User: The target is sarcosine oxidase subunit gamma from Rhizobiaceae, possibly one domain of it. The binder is a nanobody. How does the starting design sit? Residues are numbered sequentially along each chain.
Target sequence: MNFVLRHPVEELLAAAPAEPALNHLSVPRNRASWSVLAHKGSEATVVQALAAIEGASVRFCGPEEWLVVTNRDGAGAVASALAAIPGASVVEQGDGRTVFSLAGPDSRALLAKCTALDLHPDAFAIGRSANALVCHVGGNVARVARDTYEITVMRSFAASFFSEICLLGREFGLSAGFAD
Starting design: EVQLQASGGGFVQPGGSLRLSCAASGYSLSEYANGWFRQAPGKEREFVSAIIEGNIPKTYYADSVKGRFTISRDNSKNTVYLQMNSLRAEDTATYYCAPGELPGPYSYRFQVPYWGQGTQVTVSS

Structure prediction before any mutation:
Amino acid sequence: MNFVLRHPVEELLAAAPAEPALNHLSVPRNRASWSVLAHKGSEATVVQALAAIEGASVRFCGPEEWLVVTNRDGAGAVASALAAIPGASVVEQGDGRTVFSLAGPDSRALLAKCTALDLHPDAFAIGRSANALVCHVGGNVARVARDTYEITVMRSFAASFFSEICLLGREFGLSAGFAD
Amino acid sequence: EVQLQASGGGFVQPGGSLRLSCAASGYSLSEYANGWFRQAPGKEREFVSAIIEGNIPKTYYADSVKGRFTISRDNSKNTVYLQMNSLRAEDTATYYCAPGELPGPYSYRFQVPYWGQGTQVTVSS
Repeated sequence: MNFVLRHPVEELLAAAPAEPALNHLSVPRNRASWSVLAHKGSEATVVQALAAIEGASVRFCGPEEWLVVTNRDGAGAVASALAAIPGASVVEQGDGRTVFSLAGPDSRALLAKCTALDLHPDAFAIGRSANALVCHVGGNVARVARDTYEITVMRSFAASFFSEICLLGREFGLSAGFAD
Repeated sequence: EVQLQASGGGFVQPGGSLRLSCAASGYSLSEYANGWFRQAPGKEREFVSAIIEGNIPKTYYADSVKGRFTISRDNSKNTVYLQMNSLRAEDTATYYCAPGELPGPYSYRFQVPYWGQGTQVTVSS
């Protein structure tokens, strides 16, 4: 019996495009993530510790909750640093979260069609992130570059998110593909 | 037209302090990561510091300046600052600010579209 590792959108990407368009949805397979929850009264300590983490992106989820994301190659060092934070509960998310990367000159306009989050650059600078409904599912939206957003959803919602954002992306010529 | 103007340089004795400013025009600091670089005569331009805004801002420093220099930004003034303390003779250089994205968890590339005028810092007794 063979175990097949399947990404939640694998069947939706079976016919890989020949080359990415200007607007592209990348589906990376090498992300690691952790949920970090500050215990009451420890919020400032946890924030200072998270600010010192190297090799990972810290995504805001709420006043006492963050999502920490990195490439799997550096995950060991990040996991060790997170485990050392006093006053926090840290839970590795494993394959329970799916990360999408939306890049291109129309990325903001496309994302604005599926979220009520204020994406204006003055409200959503590079490095900012927030939890929001996105394409009808709960997710975390992070602006990681001028024209690049990462969207993280629960695995169980990944196919629904993918289908909806690709549908909305047709007017912008959106392409999609796995990234390693 | 995108323009970054560095200012605040000058002559200072070893152990002294200076604060550099970088005012951006033609774009918003919220559209880029922001960094400081320096070039001494006869040497290649080298990275000094960078900042990415976030719900928790992330700062980066070259090992040679860690603990002595502090980067910050003020979005309302569209300006990035470099506070330089405990200056040494080897800090003498022309200092430049630049937009871009810096290395992070996703192999960001710091892309510098062009270099404007820098500001001279001279540390001498």

Expert: All three binder loops are modelled in contact. In the first, Ser30 lies on the target's Ala125 and pairs backbone to backbone with its Ile126, Glu31 forms a salt bridge with the target's Arg143, and Tyr32 rests on its Arg146. In the second, Ile52 meets the target's Ile126, Asn55 hydrogen-bonds to its Ser129, Ile56 fits among its Val47, Leu50 and Ala51, and Lys58 hydrogen-bonds to the backbone of its Ile53. In the third, Pro105 touches the target's Ser57, while Tyr106 packs among residues including its Val69 and Thr70 and hydrogen-bonds to its Arg59 and Glu150. Structures and verdicts alike are computed: a structure prediction model's interface score labels each mutant, and no assay has tested any of them.

User: Take Tyr108Ser, in the third loop. Tyr108 has no steady contact with the target. Is the mutant predicted to be worse at binding than the working design?

Expert: No, it is predicted to be about equivalent. Ser108 has no steady contact either, so little at the interface seems to depend on this side chain here. The working design stays as it was.

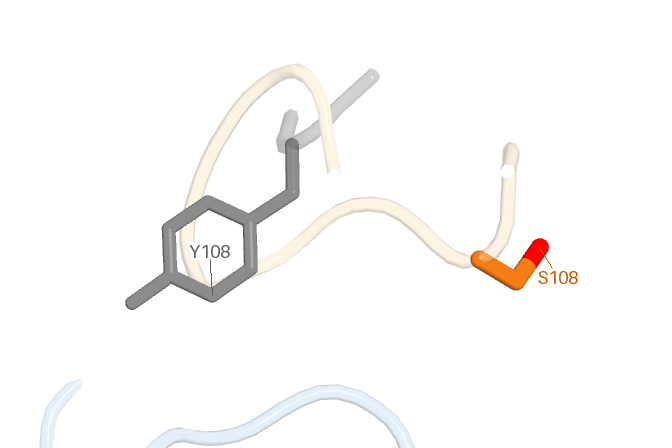
Tyr108Ser, with the old side chain gray, the new one orange and any target residues blue; the old binder is laid onto the new pose, and no target residue is close enough to be drawn. These views use one predicted model apiece and draw its polar contacts as dashes; a bond that most other predictions lack is treated as absent in the text.

User: Next, Ser28Asn/Tyr32Asn/Glu53Tyr/Glu101Leu. Tyr32 packs against the target's Arg146. The others make only light contacts: Ser28 with its Asp122, Glu53 with its Ala125 to Arg128 stretch, Glu101 with its Arg146. Do these changes tend to improve or spoil predicted binding?

Expert: They tend to spoil it, by a large margin. The model finds no reliable placement, so there are no new contacts to read. Asn32 gives up the aromatic ring beside Arg146, which may contribute, but four changes together leave the cause open. None is kept.

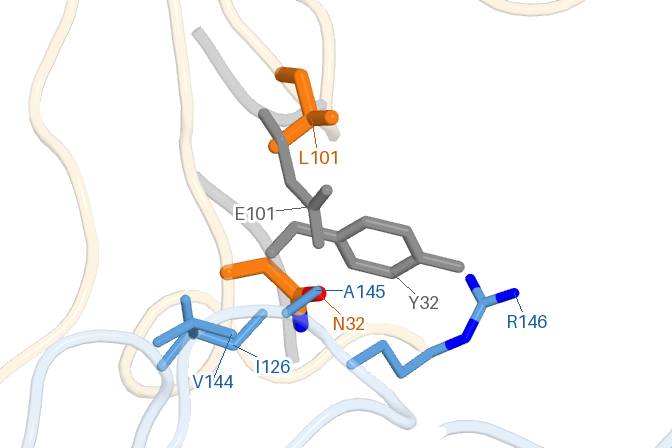
Glu101Leu and Tyr32Asn, laid onto the earlier design's pose, with the target's Ile126, Val144, Ala145 and Arg146.

User: True or false: Glu31Asp makes the nanobody a weaker predicted binder? Glu31, in the first loop, packs on the target's Pro121 and forms the salt bridge with its Arg143.

Expert: False, it becomes a stronger predicted binder. Asp31 keeps the salt bridge and now packs on the target's Arg146 rather than its Pro121. The negative charge is preserved, but the contacts don't clearly show why the shorter acid scores better. Asp31 is carried forward.

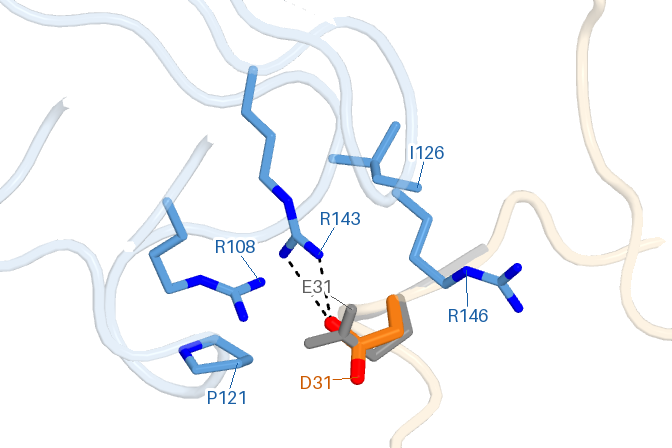
Glu31Asp, with the target's Arg108, Pro121, Ile126, Arg143 and Arg146.

User: Now Asp31Glu/Ile52Asp/Ile56Tyr/Pro105Ala. Asp31 holds the target's Arg143, Ile52 meets its Ile126, Ile56 sits among its Val47, Leu50 and Ala51, and Pro105 now touches its Val144. Is the mutant expected to attach better than before?

Expert: No, it is expected to attach far less well, with no dependable pose. Ile52Asp puts a charge beside the greasy Ile126, a plausible problem, though the other three changes could share the blame. The working design is unchanged.

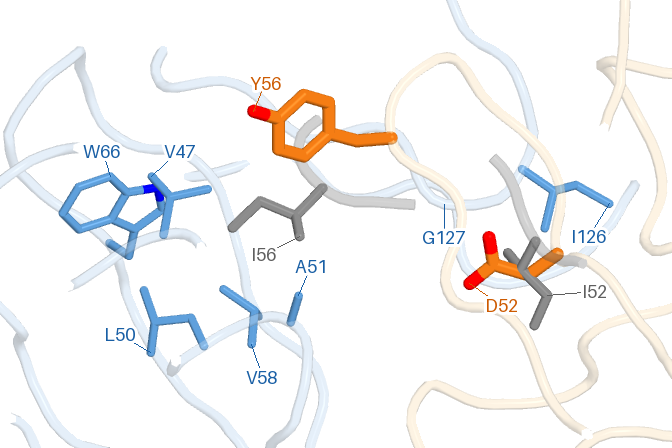
Ile56Tyr and Ile52Asp, laid onto the earlier design's pose, with the target's Val47, Leu50, Ala51, Val58, Trp66, Ile126 and Gly127.

User: Asp31Ser is a single change at the residue bridging to the target's Arg143 and packing on its Arg146. Is this mutant predicted to be worse than the working design?

Expert: Yes, it is predicted to be worse. Ser31 only grazes the target's Pro121, Ile126, Arg143 and Arg146, and neighboring Ser30 loses its backbone hydrogen bond to Arg143. The likely reason is charge: serine is neutral and can't form the salt bridge. Asp31 stays.

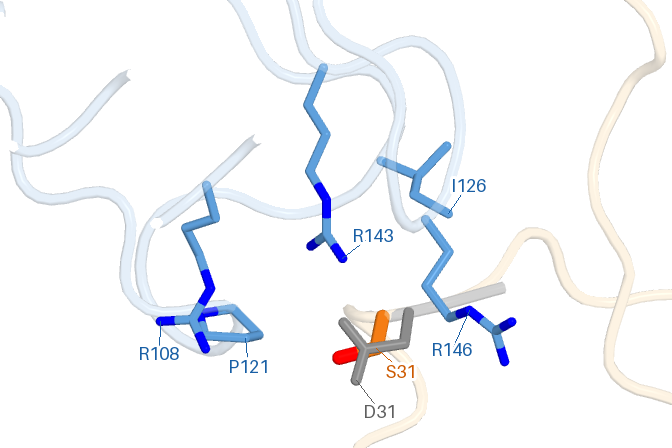
Asp31Ser, with the target's Arg108, Pro121, Ile126, Arg143 and Arg146.

User: What about Ser28Arg, at the edge of the first loop, where Ser28 lightly meets the target's Asp122? Does it tend to improve or spoil predicted binding?

Expert: It seems to do neither. Arg28 gains a salt bridge with the target's Asp122 and packs on its Pro121, and Ser30's side chain adds a hydrogen bond to Pro121's backbone. The opposite charges match, yet the contacts don't explain why the score barely moves. Ser28 stays.

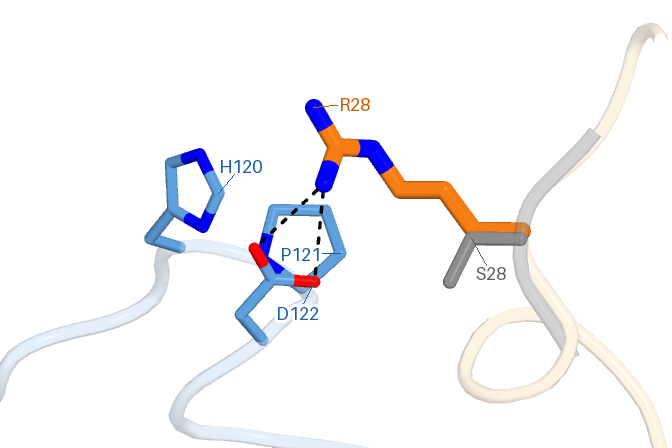
Ser28Arg, with the target's His120, Pro121 and Asp122.

User: True or false: Gly54Leu makes the nanobody a weaker predicted binder? Gly54, in the second loop, lies lightly against the target's Gly127 and Arg128.

Expert: True, it becomes far weaker in the prediction, and no trustworthy pose emerges. Glycine has no side chain, so leucine's added bulk probably crowds this close approach. Gly54 stays.

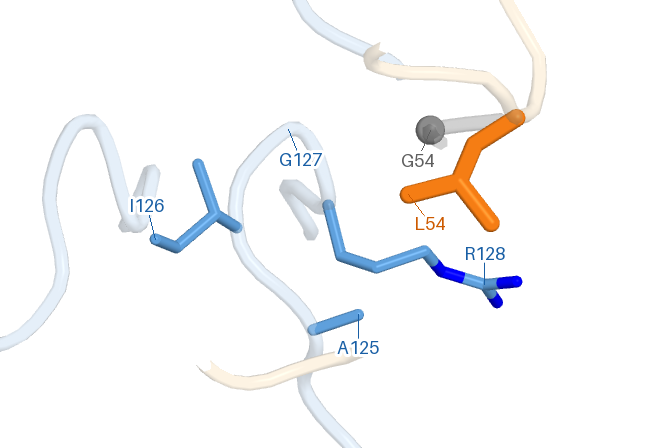
Gly54Leu, laid onto the earlier design's pose, with the target's Ala125, Ile126, Gly127 and Arg128.

User: Ile52Arg/Tyr106Phe comes next. Ile52 packs on the target's Ile126. Tyr106 packs among its Arg31, Ala56, Ser57, Val69, Thr70 and Asn71, and hydrogen-bonds to its Arg31, Arg59 and Glu150. Is the mutant expected to attach better?

Expert: No, it is expected to attach far less well, again without a credible pose. One change swaps a greasy residue for a charged one and the other removes a hydroxyl; this pair alone can't say which matters. Neither is kept.

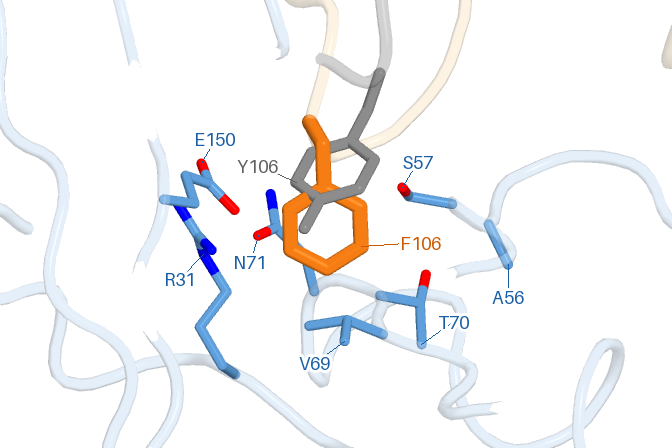
Tyr106Phe, with the target's Arg31, Ala56, Ser57, Val69, Thr70, Asn71 and Glu150.

User: Consider Tyr32Trp/Ile52Leu/Leu102Ile/Tyr108Phe. Tyr32 packs on and hydrogen-bonds to the target's Arg146, Ile52 meets its Ile126, Leu102 has no steady contact, and Tyr108 now hydrogen-bonds to the backbone of its Gly55. Is this mutant predicted to be worse?

Expert: Yes, much worse, and the model can't place it with confidence. All four swaps keep a broadly similar character, so side-chain type alone offers no obvious reason, and the blame can't be divided. The working design holds.

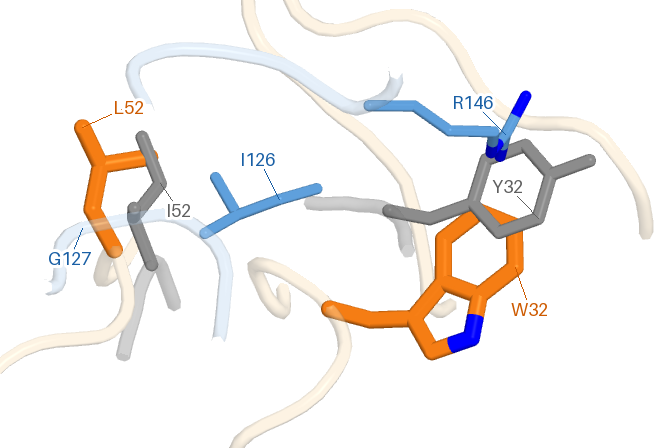
Tyr32Trp and Ile52Leu, with the target's Ile126, Gly127 and Arg146.

User: Now Leu102Lys/Tyr106Phe, both in the third loop. Leu102 has no steady contact; Tyr106 has the packing and hydrogen bonds already described. Do these changes tend to improve or spoil predicted binding?

Expert: They tend to improve it. Phe106 loses the hydrogen bonds but keeps all the packing, Lys102 skims the target's Val144 and Ala145, and the binder's Glu53 gains a salt bridge with the target's Arg128. The retained aromatic ring may be what counts at 106, but the pair's gain can't be split. Both are carried forward.

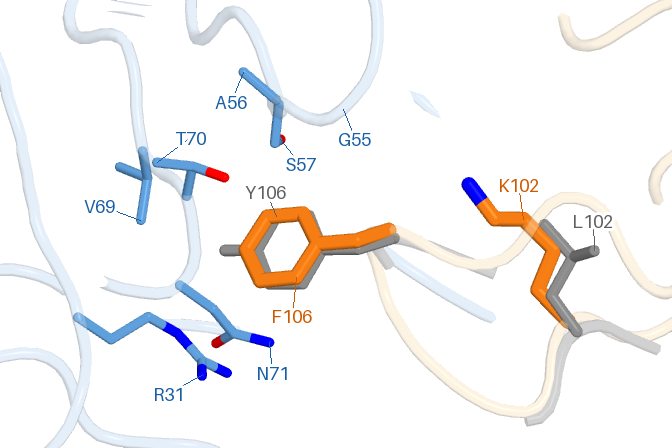
Tyr106Phe and Leu102Lys, with the target's Arg31, Gly55, Ala56, Ser57, Val69, Thr70 and Asn71.

User: True or false: Ser30Ile/Asp31Arg/Ala33Leu/Lys102Met makes a weaker predicted binder? Ser30 packs on the target's Ala125 and makes backbone hydrogen bonds to its Ile126 and Arg143. Asp31 bridges to Arg143, Ala33 has no steady contact, and Lys102 only skims Val144 and Ala145.

Expert: True, far weaker, with no settled pose. Asp31Arg sets a positive charge near the target's Arg143 and Arg146, where repulsion is likely, though the mixture prevents a firm assignment. All four are dropped.

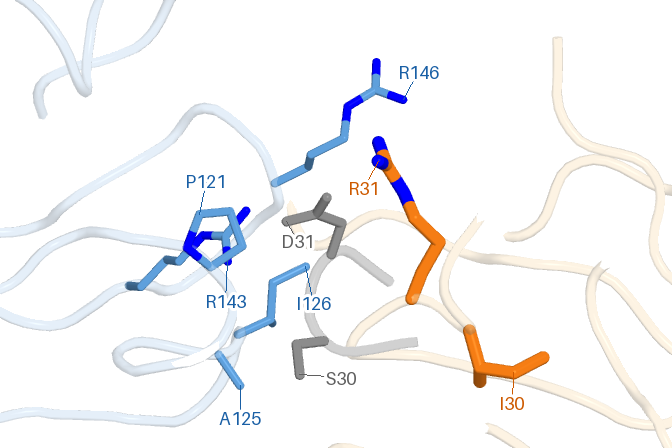
Asp31Arg and Ser30Ile, laid onto the earlier design's pose, with the target's Pro121, Ala125, Ile126, Arg143 and Arg146.

User: Ile52Arg is now tried alone, replacing the residue that packs on the target's Ile126. Is it expected to attach better than before?

Expert: No, far less well, and the pose is again unreliable. This isolates the change: arginine at 52 is enough to undo the predicted binding. A long charged side chain probably suits greasy Ile126 poorly. Ile52 stays.

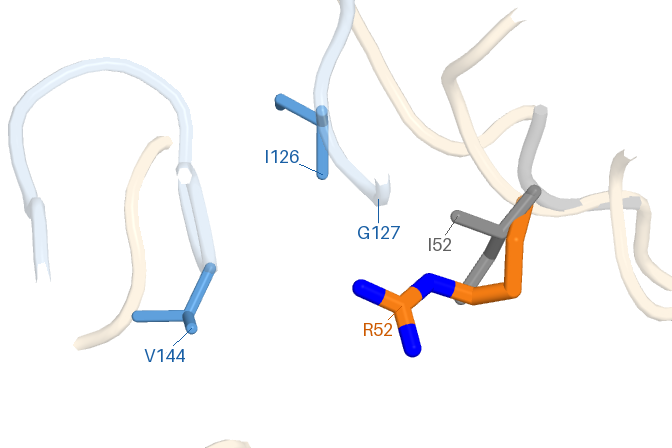
Ile52Arg, laid onto the earlier design's pose, with the target's Ile126, Gly127 and Val144.

User: Then Ser30Asn/Pro57Val. Ser30 keeps the contacts just described, and Pro57, in the second loop, has no steady one. Is this mutant predicted to be worse than the working design?

Expert: No, it is predicted to be better. Asn30 keeps its contacts with the target's Ala125 and Ile126, and its side chain hydrogen-bonds to Pro121's backbone; the backbone bond to Arg143 drops out. Val57 brushes Ala51. The binder's Asn55 and Ile56 both gain packing on the target's Trp66, while Glu53 loses its salt bridge with Arg128. Asparagine's longer polar side chain may help it reach Pro121, but the two changes aren't separated. Both are carried forward.

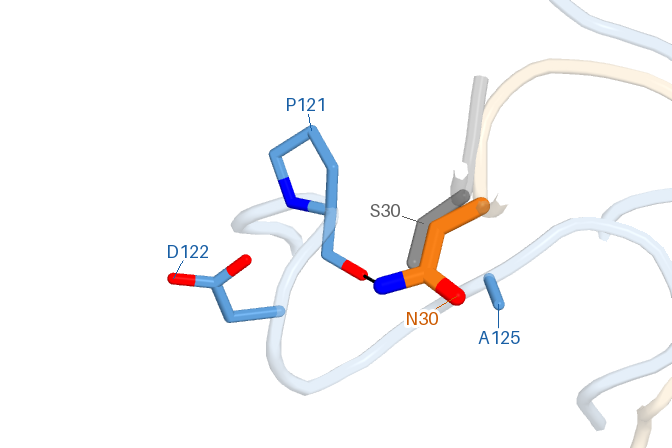
Ser30Asn, with the target's Pro121, Asp122 and Ala125.

User: Does Ile52Arg/Tyr108Ser tend to improve or spoil predicted binding? Ile52 still meets the target's Ile126, and Tyr108 now packs on its Glu54 and Gly55, with a hydrogen bond to Gly55's backbone.

Expert: It tends to spoil it badly, leaving no usable pose. Ile52Arg had the same effect alone, so its charge beside Ile126 is the likelier cause; Tyr108Ser alone was neutral in the starting design. Neither is kept.

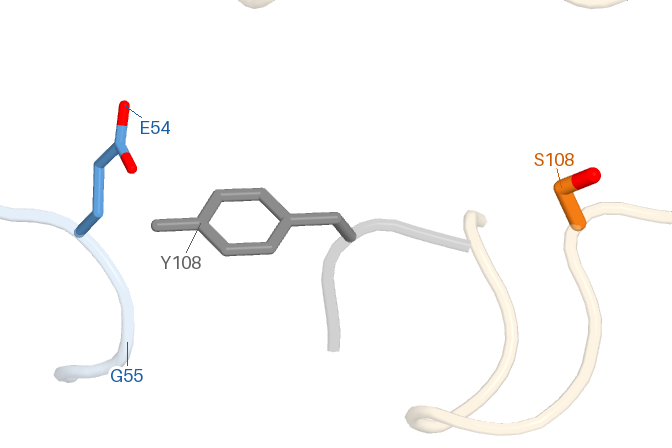
Tyr108Ser, laid onto the earlier design's pose, with the target's Glu54 and Gly55.

User: True or false: Asp31Glu/Pro103Ser/Gly104Ser/Tyr108Ser makes a weaker predicted binder? Asp31 bridges to the target's Arg143 and packs on its Pro121 and Arg146; Tyr108 has the contacts just given; Pro103 and Gly104 have none that are steady.

Expert: False, it becomes a stronger predicted binder. Glu31 forms salt bridges with both Arg108 and Arg143 of the target and keeps the packing. The three new serines make no steady contact, so Tyr108's are lost. Glutamate's extra length may let it serve two arginines, but its share of the gain isn't isolated. All four are carried forward.

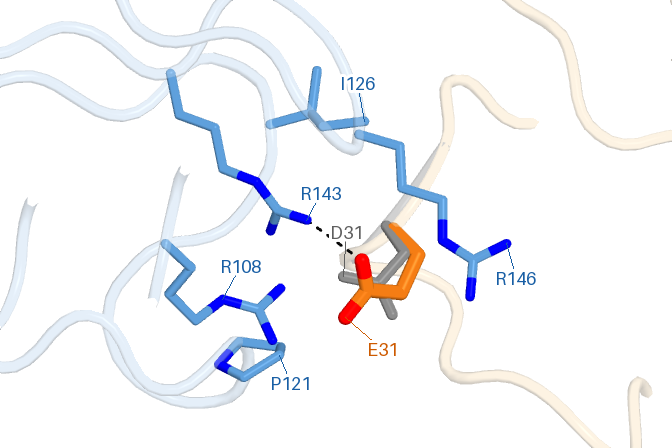
Asp31Glu, with the target's Arg108, Pro121, Ile126, Arg143 and Arg146.

User: Now Asn30Trp/Glu31Leu/Tyr32Leu/Lys58Arg. Asn30 hydrogen-bonds to the target's Pro121, Ile126 and Arg143, Glu31 bridges to its Arg108 and Arg143, Tyr32 holds its Arg146, and Lys58 hydrogen-bonds to the backbone of its Ala51 and Ile53. Is the mutant expected to attach better?

Expert: No, far less well, with no pose to rely on. Glu31Leu removes the charge facing two arginines, a likely contributor among four changes that can't be untangled. The working design stands.

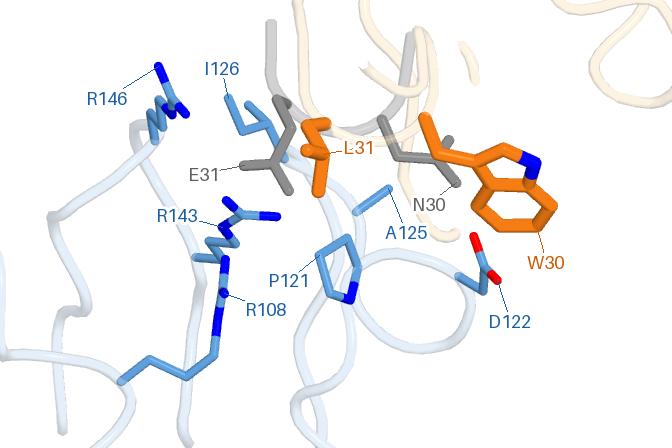
Glu31Leu and Asn30Trp, laid onto the earlier design's pose, with the target's Arg108, Pro121, Asp122, Ala125, Ile126, Arg143 and Arg146.

User: And Asn30Tyr/Asn55Tyr/Lys58Tyr/Phe106Tyr? Asn30 and Lys58 are as just described, Asn55 hydrogen-bonds to the target's Gly127 and Ser129 and packs on its Phe60 and Arg128, and Phe106 packs from its Arg31 to its Asn71. Is this mutant predicted to be worse?

Expert: Yes, much worse, and its placement is not credible. Three compact or flexible polar side chains become bulky rings, which may not fit, but no single change can be blamed. None is kept.

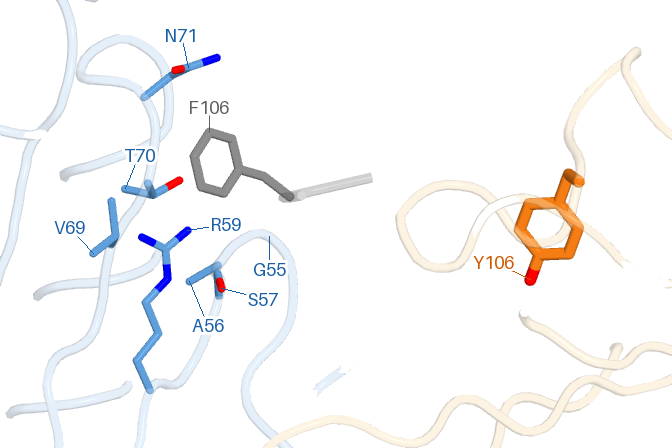
Phe106Tyr, laid onto the earlier design's pose, with the target's Gly55, Ala56, Ser57, Arg59, Val69, Thr70 and Asn71.

User: Which design ends up best, and how does it differ from the start?

Expert: The best is the working design that gained Glu31 and the three serines. It is predicted to be far better than the start, from which it differs by Ser30Asn, Pro57Val, Leu102Lys, Pro103Ser, Gly104Ser, Tyr106Phe and Tyr108Ser. Position 31 is back to its original glutamate.
Final design: EVQLQASGGGFVQPGGSLRLSCAASGYSLNEYANGWFRQAPGKEREFVSAIIEGNIVKTYYADSVKGRFTISRDNSKNTVYLQMNSLRAEDTATYYCAPGEKSSPFSSRFQVPYWGQGTQVTVSS

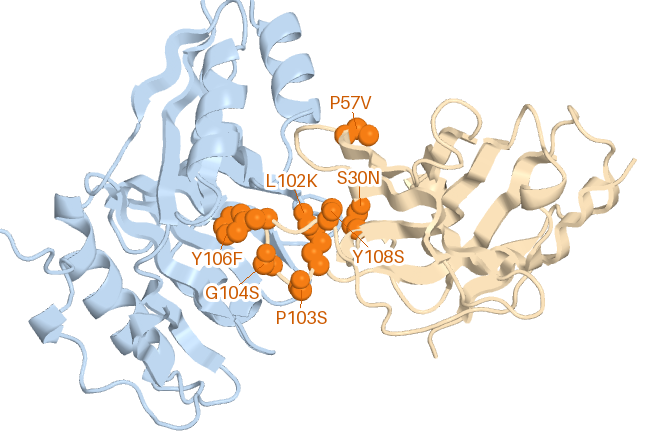
The whole final complex, target pale blue and binder pale orange, with the side chains that differ from the start as orange spheres.

User: So what does this target want from a binder?

Expert: The predictions favor an acid at 31, facing the target's Arg108 and Arg143. Aspartate and glutamate each score well in different backgrounds, while neutral serine alone is worse. They favor greasy Ile52 against the target's Ile126: arginine there fails even alone. Gly54 should stay bare, since leucine alone is very damaging.

At 106, an aromatic ring suits the pocket around the target's Val69 and Thr70; phenylalanine appears in the best design, though its own effect was never isolated. At 30, a small polar residue looks suitable, with asparagine's benefit seen only alongside Pro57Val. Tyr32, Asn55, Ile56 and Lys58 carry contacts worth keeping, but they were changed only in mixtures, so their individual importance is less certain.

Positions 28 and 108 look tolerant: Ser28Arg and Tyr108Ser were each neutral alone. Avoid charge at 52, a side chain at 54 and loss of the acid at 31. Be wary, too, of counting contacts: a new salt bridge at 28 brought no predicted gain, and the design improved even as 106 lost its hydrogen bonds.